The target was a T9SS type A sorting domain-containing protein from Chitinophaga pinensis, or possibly one domain of it. Its binding site combined a largely hydrophobic stretch of β-strands with neighboring loops.

Target sequence: MGKDAHTMGKNILLYPNPAQSSIRFQFSAQQARMSIFDAVGRQVVPASVIYAGQAIDISQLPTGVYLIQLDINGKKTVKHLLKTAE

Starting nanobody: EVQLVESGGGLVRAGGSLRLSCAASLRTSSISTRILGWFRQDPGKEREFVAAIASRSDSSSYPDSVKGRFTISKDNARNAVYLQMNNLKPEDTAVYYCAVIGSNGDLDGSSMYWGQGTQVTVSS

A model of the two together, with the target as the first chain:
Amino acid sequence: MGKDAHTMGKNILLYPNPAQSSIRFQFSAQQARMSIFDAVGRQVVPASVIYAGQAIDISQLPTGVYLIQLDINGKKTVKHLLKTAE
Amino acid sequence: EVQLVESGGGLVRAGGSLRLSCAASLRTSSISTRILGWFRQDPGKEREFVAAIASRSDSSSYPDSVKGRFTISKDNARNAVYLQMNNLKPEDTAVYYCAVIGSNGDLDGSSMYWGQGTQVTVSS
């Protein structure tokens, strides 16, 4: 397959959404650098490396809306998360 | 591309109720696939999360400070979102903002839209 596949975030899935205690990402690269920001742009989880299908613990985040930035090979994508209570 | 107009604010006594409305004007899309929210801001402070609903699942989320008193709802046909506020307290006094947020996987990073705000004042 050539390099003409879309890189605009359509092949990146965040699930579940809404989420209560954990999330995962589906993407085709081996890894991504993930950062989490609150709705007003304040970083609440520092950048770290994650892998496709990895369970990511969000149980400590308050309920609310979050912006999750993924950096995959220098390309940045943002997904929105609704964190709910159990 | 998205315009949001809040209404329904005003002055109310503590213990009273208000219902806020937000009309979304969307040229090419519907709120039915979006996360919708309400935020509020005191003068000199940062905006605070108040309520959100995922339109596809009708799952809603509230901070402890308003849980049990405030209810978010939506009307997909009217492209509207509402906030029912009951048992209002003086600390609920703020400008309330409607927000429309992209769904999972649909957007490039810049898809949180805000209204102009509506003032809610709760007198003791």

All structures and outcomes here were computed, so they describe predicted interface quality and were not tested by experiment. Numbering runs sequentially along each chain and follows no antibody scheme.

At the start, the binder's framework set Phe39 against target Ala39 and Phe49 against Thr63 and Gly64, while its Glu46 formed a salt bridge with Arg42. CDR2 covered target Pro18, Leu82 and Thr84, and CDR3 reached Asn17, Ala39, Val65 and His80. Each mutant was made from the best design so far and compared with it.

## Mutant 1: Gly109→Ser

In CDR3, Gly109 grazed target Val78. The mutant scored about level with the starting design and was not kept. Serine merely brushed target His80, apparently trading one marginal contact for another.

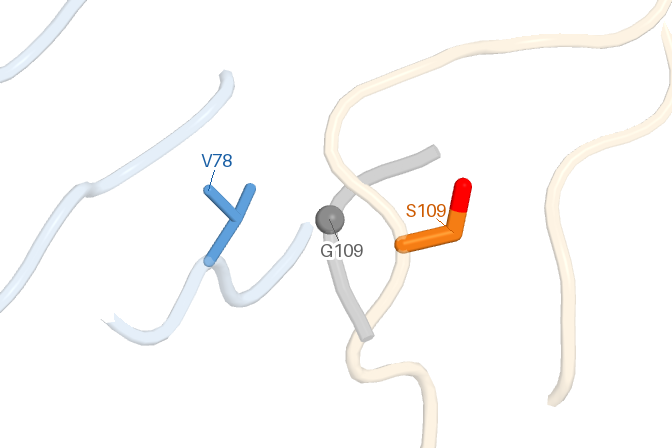
Gly109→Ser near target Val78, with old side chains gray, new ones orange and target residues blue in all close-ups. In every panel, a dashed line is a polar contact in that particular model; the text counts only contacts that most of the models share.

## Mutant 2: Ala54→Leu

Ala54 of CDR2 rested on target Pro18. Leucine came out behind in the prediction, and the binder could not be placed reliably. Its shape may have fitted poorly beside the rigid proline ring.

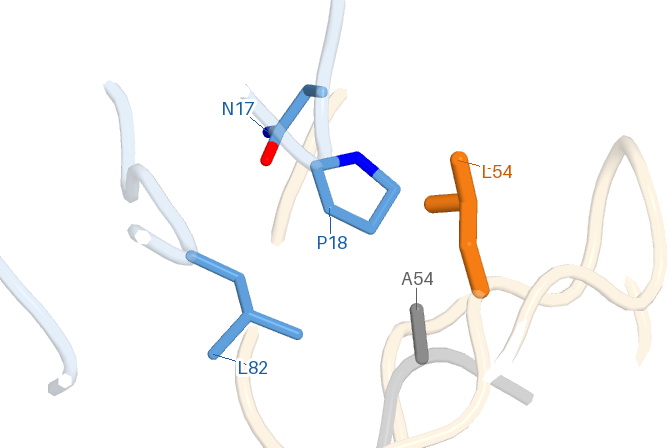
Ala54→Leu with target Asn17, Pro18 and Leu82.

## Mutant 3: Ser61→Asn + Asp106→Glu + Ser111→Thr

In CDR2, Ser61 lay against target Leu82 and Thr84 and hydrogen-bonded to the Lys83 backbone. In CDR3, Asp106 brushed target Lys79, and Ser111 had no steady partner. The calculation disfavored the set and left its docking uncertain. Asparagine may have crowded the surface, though its effect was not isolated.

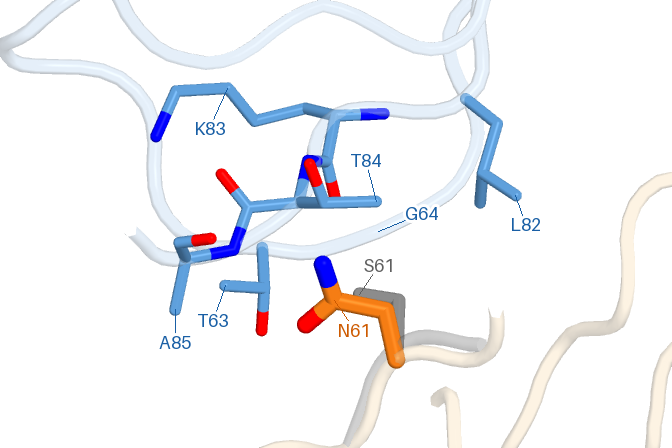
Ser61→Asn, overlaid on the earlier pose, near target Leu82, Lys83 and Thr84.

## Mutant 4: Ala52→Phe + Asn104→Thr + Met112→Lys

Ala52 of CDR2 lightly touched target Val65 and Leu82, while Asn104 and Met112 of CDR3 met target Asn17 and Ala39, respectively. This mutant was expected to be a weaker binder and had no dependable pose. Either a bulky ring or a new charge beside nonpolar surface could have been responsible.

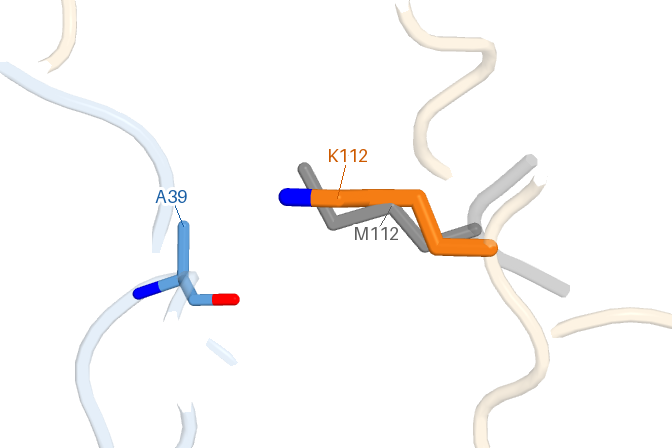
Met112→Lys, overlaid on the earlier pose, beside target Ala39.

## Mutant 5: Ser57→Phe + Ser60→Asn + Asn104→Ala + Gly105→Asp

The CDR2 residues Ser57 and Ser60 skimmed target Pro18 and Thr84, respectively. In CDR3, Asn104 leaned on target Asn17, and Gly105 made no lasting contact. The combination scored below the starting design. With no trustworthy pose, the cause remained open.

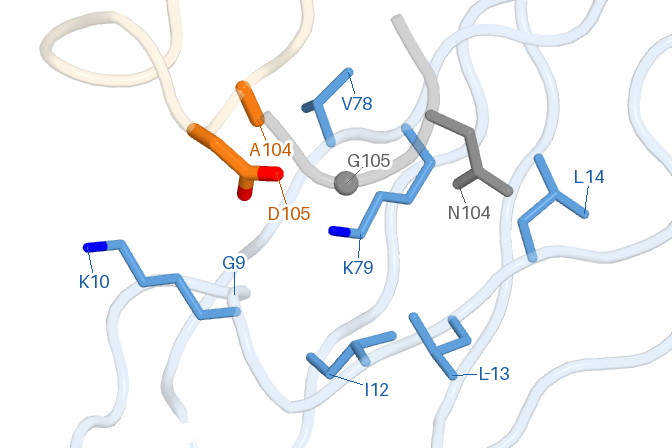
Asn104→Ala + Gly105→Asp, overlaid on the earlier pose, near target Lys10, Leu13 and Lys79.

## Mutant 6: Ser59→Ala

Ser59 of CDR2 sat against target Pro18. Removing its hydroxyl was expected to hurt, and the docking became uncertain. The polar group may have supported the local structure of CDR2.

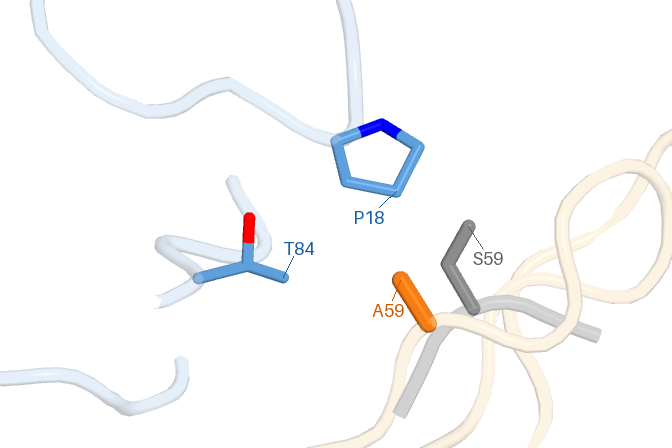
Ser59→Ala with target Pro18 and Thr84.

## Mutant 7: Ile53→Phe

Ile53, also in CDR2, made only glancing contact with target Leu82. Phenylalanine was disfavored by the calculation, which gave no clear binding geometry. The larger ring perhaps disturbed the binder's own packing.

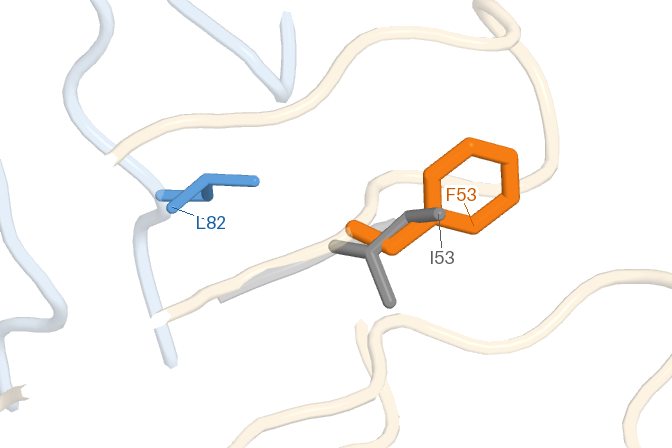
Ile53→Phe near target Leu82.

## Mutant 8: Asn104→Asp

Asn104 of CDR3 lay against target Asn17. Aspartate came out behind, without a reliable predicted pose. Since the two side chains are nearly the same shape, the likely cause was the added charge or the loss of a hydrogen-bond donor.

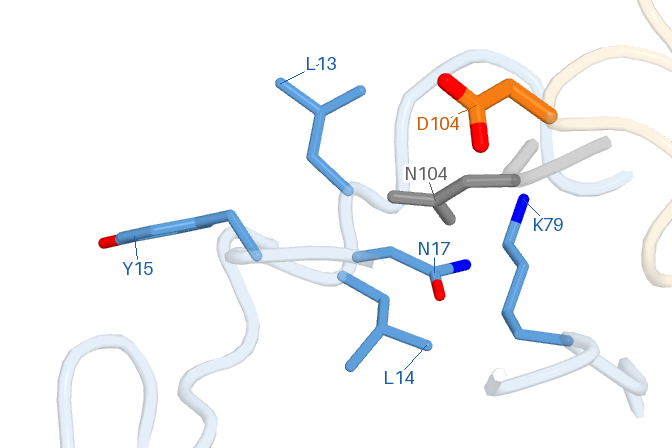
Asn104→Asp, overlaid on the earlier pose, near target Tyr15, Asn17 and Lys79.

## Mutant 9: Ala54→Ile + Ser61→Gly + Asp108→Glu + Ser111→Thr

Ala54 contacted target Pro18, and Ser61 engaged target Leu82, Lys83 and Thr84. Neither CDR3 residue had a steady partner. The mutant came out ahead in the prediction, and all four replacements were carried forward.

Ile54 now spanned target Asn17, Pro18 and Leu82. Gly61 gave up serine's hydrogen bond and only skimmed the surface, while Glu108 and Thr111 grazed target Val78 and His80, respectively. The β-branched isoleucine may have suited this patch better than leucine had, but the accompanying replacements could also explain the difference.

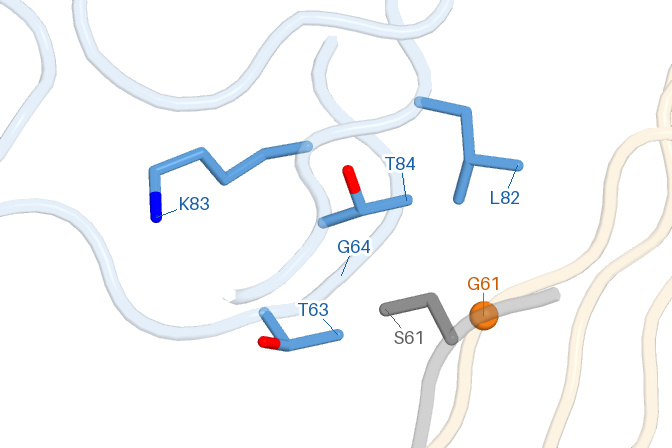
Ser61→Gly with target Thr63, Leu82, Lys83 and Thr84.

## Mutant 10: Ile54→Pro + Ser60→Gly + Gly102→Leu + Ser103→Gly

Ile54 covered the target's Pro18 patch, and Ser60 brushed target Leu82 and Thr84. Gly102 and Ser103 of CDR3 just reached target His80. The mutant scored far below the best design so far and could not be docked with confidence. Every replacement involved proline or glycine, so both loops may have changed shape.

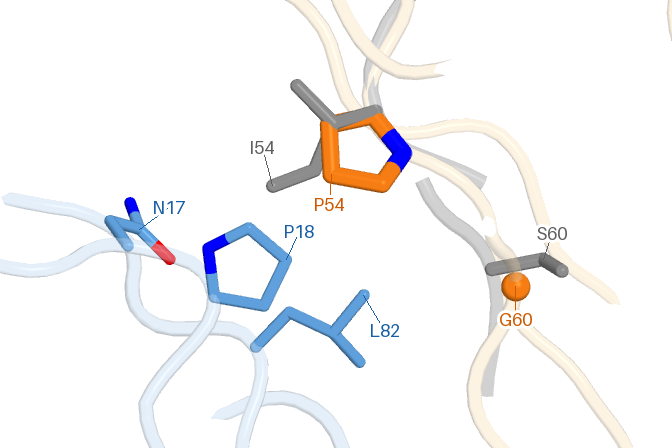
Ile54→Pro + Ser60→Gly with target Asn17, Pro18 and Leu82.

## Mutant 11: Gly61→Arg + Gly102→Lys + Leu107→Thr + Gly109→Arg

Gly61 skimmed target Thr63, Leu82 and Thr84, and the three CDR3 residues lightly touched target Val78, His80 or both. The calculation strongly disfavored this mutant and found no convincing pose. Long, positive side chains in place of glycines may have caused crowding or repulsion near the target's lysines.

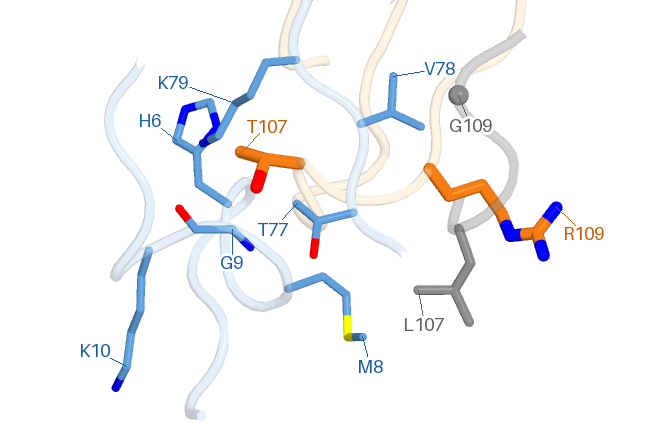
Gly109→Arg + Leu107→Thr, overlaid on the earlier pose, near target Lys10, Val78 and Lys79.

## Mutant 12: Gly61→Ser

This reversion put the original serine where Gly61 skimmed target Thr63, Leu82 and Thr84. It was expected to be a much weaker binder, and its placement was unreliable. As a lone replacement, it showed that glycine mattered in this background, perhaps by allowing a close approach or a backbone shape that serine resists.

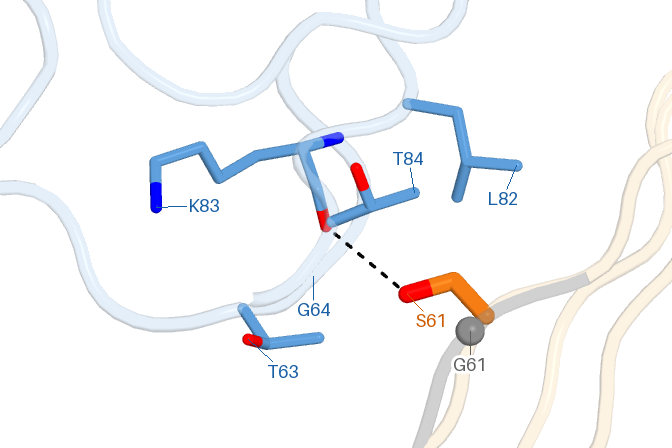
Gly61→Ser with target Thr63, Gly64, Leu82 and Thr84.

## Mutant 13: Met112→Ile

Met112 of CDR3 rested on target Ala39. Isoleucine was favored by the calculation and was kept. It retained that contact and added target Leu67. Elsewhere, binder Gly102 hydrogen-bonded through its backbone to target His80, and binder Asn104 met Lys79 and bonded to the His80 backbone. A stiffer, branched side chain probably fitted the nonpolar patch and helped seat the loop.

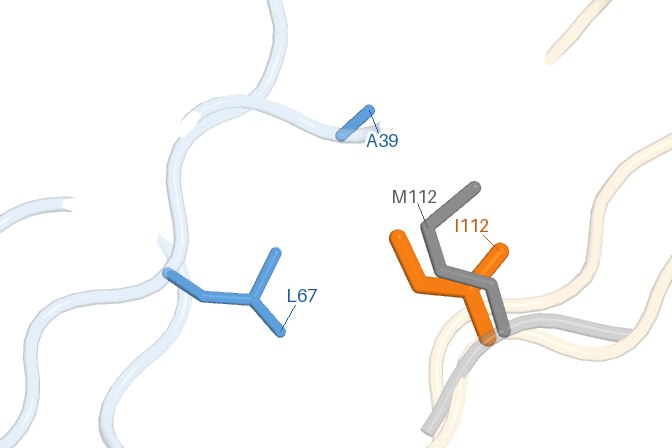
Met112→Ile with target Ala39 and Leu67.

## Mutant 14: Gly61→Ser

The reversion recurred with Ile112 present, where Gly61 still grazed target Thr63, Leu82 and Thr84. It scored below the best design so far. Serine regained its packing on target Leu82 and Thr84 and its bond to the Lys83 backbone, but binder Asn104 lost its hold on Lys79 and His80. A local gain in CDR2 seemed to come at the expense of CDR3.

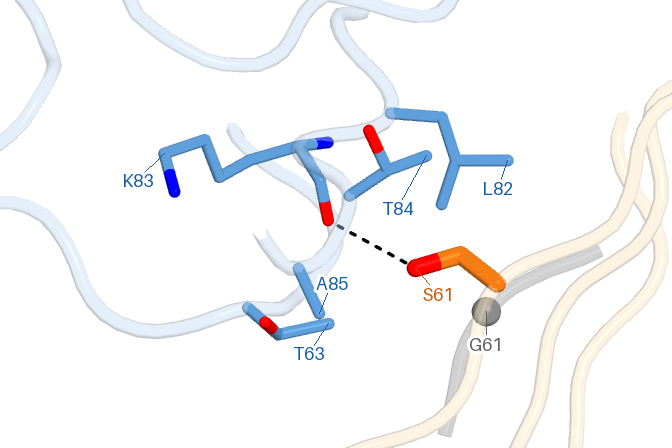
Gly61→Ser with target Leu82, Lys83, Thr84 and Ala85.

## Mutant 15: Ser103→Asn + Gly105→Ile + Asp106→Asn + Ser110→Val

Within CDR3, Ser103 brushed target His80, and Asp106 brushed target Lys76 and Thr77. Gly105 shared a backbone-to-backbone hydrogen bond with target Val78, against which binder Ser110 also lay. The prediction was essentially unchanged, and the set was not kept.

Val110 contacted target Leu67, Val78, Lys79 and His80 and took over the backbone bond, while the framework gained contacts with target Val40 and Val65. However, the other replaced residues disengaged, and binder Ile54, Gly102 and Asn104 lost contacts. Gains and losses apparently cancelled.

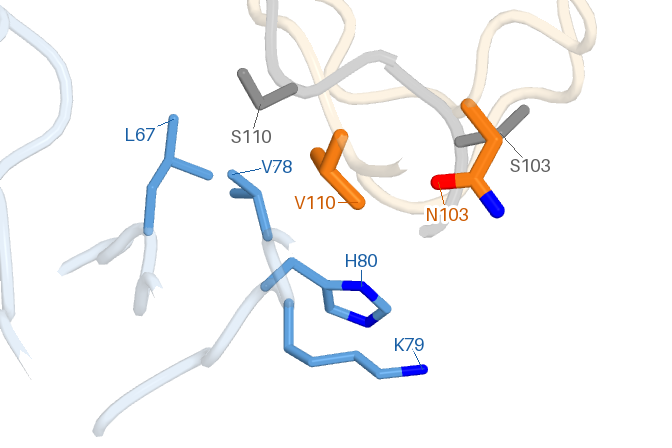
Ser110→Val + Ser103→Asn with target Leu67, Val78, Lys79 and His80.

## Mutant 16: Ile101→Val + Gly105→Ser + Glu108→Asp

In CDR3, Ile101 lay on target Val65 and His80, Gly105 bonded to the target's Val78 backbone, and Glu108 had no stable partner. Together the replacements were expected to help, and they were carried forward.

Val101 kept only target His80, and neither Ser105 nor Asp108 made steady contact. The backbone of binder Gly109 gained a hydrogen bond to His80, while binder Asn104 lost its bond to that residue's backbone and Ser110 stopped packing against target Val78. The loop seemed to rearrange, but these contacts did not explain the gain.

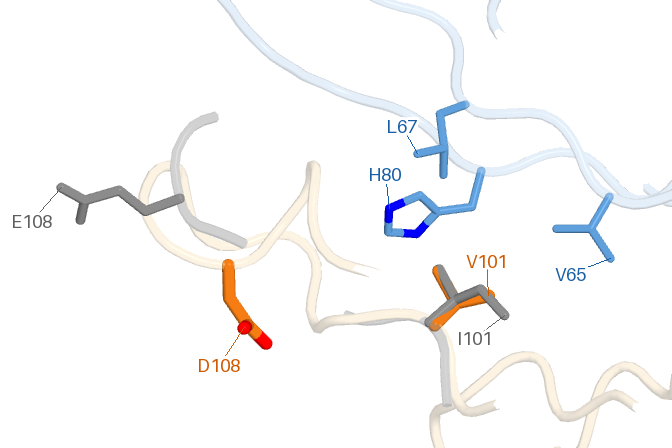
Ile101→Val + Glu108→Asp with target Val65, Leu67 and His80.

## Mutant 17: Thr33→Ile

Thr33 of CDR1 had no lasting contact with the target. The mutant scored above the best design so far and replaced it. Ile33 also stayed off the target, but binder Arg34, Phe39 and Arg47 gained packing on target His80, Val65 and Val40, respectively. Binder Ile54 lost target Asn17, and Gly109 lost its bond to target His80. The benefit was presumably indirect, perhaps through the shape of CDR1.

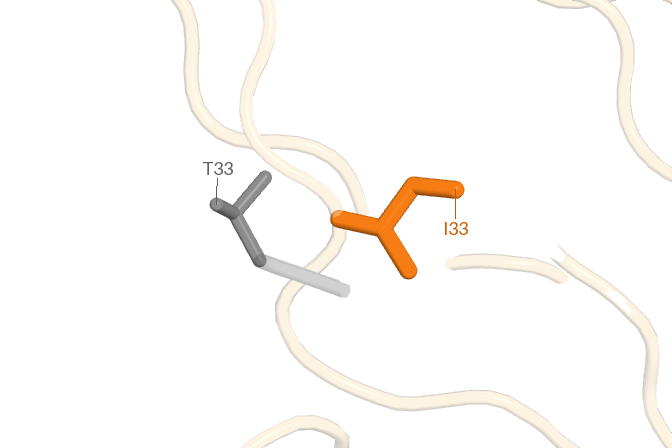
Thr33→Ile, with no target residue close enough to be drawn.

## Mutant 18: Ser59→Gly + Gly61→Arg + Ser105→Arg

Ser59 rested on target Pro18, Gly61 skimmed target Thr63, Leu82 and Thr84, and Ser105 just reached target Lys10. The mutant came out far behind in the prediction, with no settled pose. Lost packing at position 59, crowding at 61 and charge repulsion at 105 were all plausible but could not be separated.

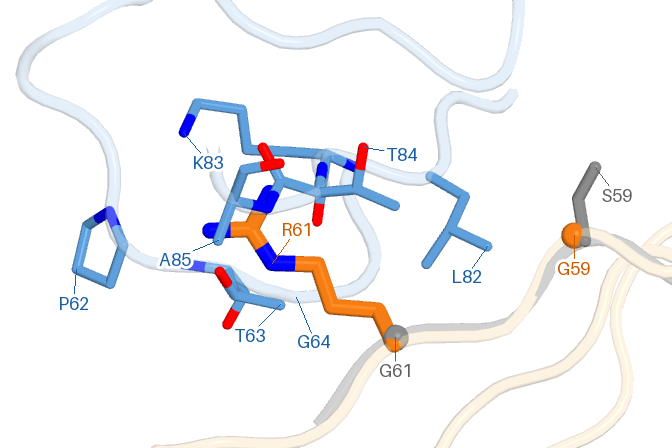
Gly61→Arg + Ser59→Gly, overlaid on the earlier pose, near target Thr63, Leu82 and Thr84.

## Mutant 19: Ile35→Val

Ile35 of CDR1 bridged target Val65, His80 and Leu82. Although only one carbon smaller, valine was heavily disfavored by the calculation. It kept His80 alone, and binder Asp108 and Ser110 lost hydrogen bonds to target Thr77 and His80, respectively. Isoleucine's extra reach probably anchored the binder on the hydrophobic strands and thereby supported CDR3.

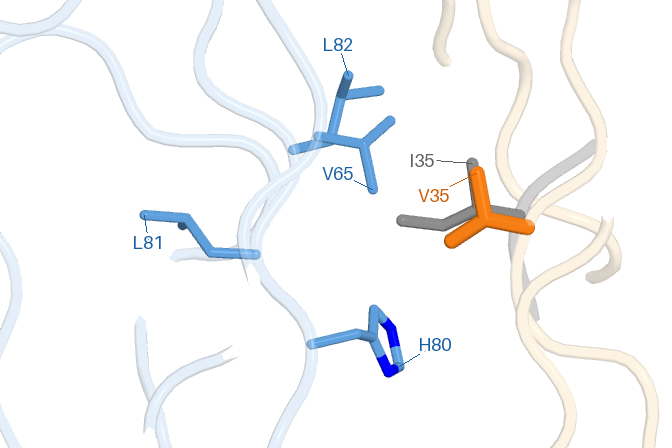
Ile35→Val with target Val65, His80, Leu81 and Leu82.

## The resulting design

Mutant 17 was the best overall and scored far above the starting design. It carried Thr33→Ile + Ala54→Ile + Ser61→Gly + Ile101→Val + Gly105→Ser + Ser111→Thr + Met112→Ile, with position 108 back at its original aspartate.

Final sequence: EVQLVESGGGLVRAGGSLRLSCAASLRTSSISIRILGWFRQDPGKEREFVAAIISRSDSSGYPDSVKGRFTISKDNARNAVYLQMNNLKPEDTAVYYCAVVGSNSDLDGSTIYWGQGTQVTVSS

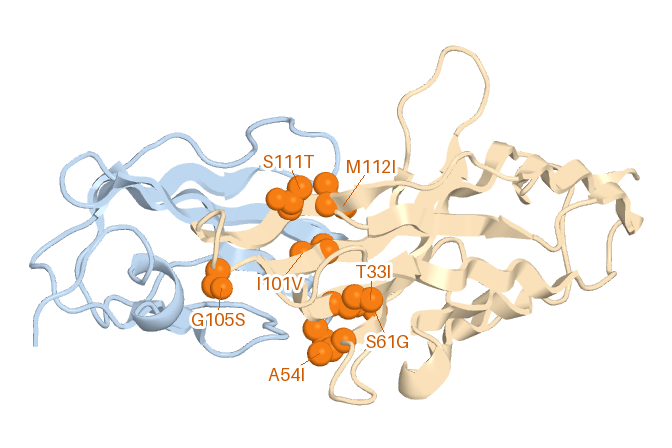
The final complex, with the target pale blue, the binder pale orange and side chains that differ from the start as orange spheres.

The predictions favored a binder that covered the target's nonpolar patches with branched aliphatic side chains. In the confidently modelled final interface, binder Ile35 lay on Val65, His80 and Leu82, binder Ile112 on Ala39 and Leu67, and binder Ile54 on Leu82. Single replacements supported isoleucine at 35 and 112, as well as at 33 outside the interface, whereas Ile54 arrived only in a group.

Around this core, binder Arg34 and Val101 contacted target His80. The framework aromatics Phe39, Phe49 and Trp114 covered the target around Ala39, Val40 and Gly64, and binder Glu46 paired with Arg42. Short polar residues in CDR3 supplied hydrogen bonds, from Asp108 to target Gly9 and Thr77 and from Ser110 to target Val78 and His80.

In CDR2, the predictions preferred serine at 59 and glycine at 61, even though serine at 61 could make more local contacts. They argued against shortening Ile35 and, in the starting background, against Phe53, Leu54 and Asp104. Every combination that introduced lysine or arginine was also disfavored, although charge was never isolated as the cause.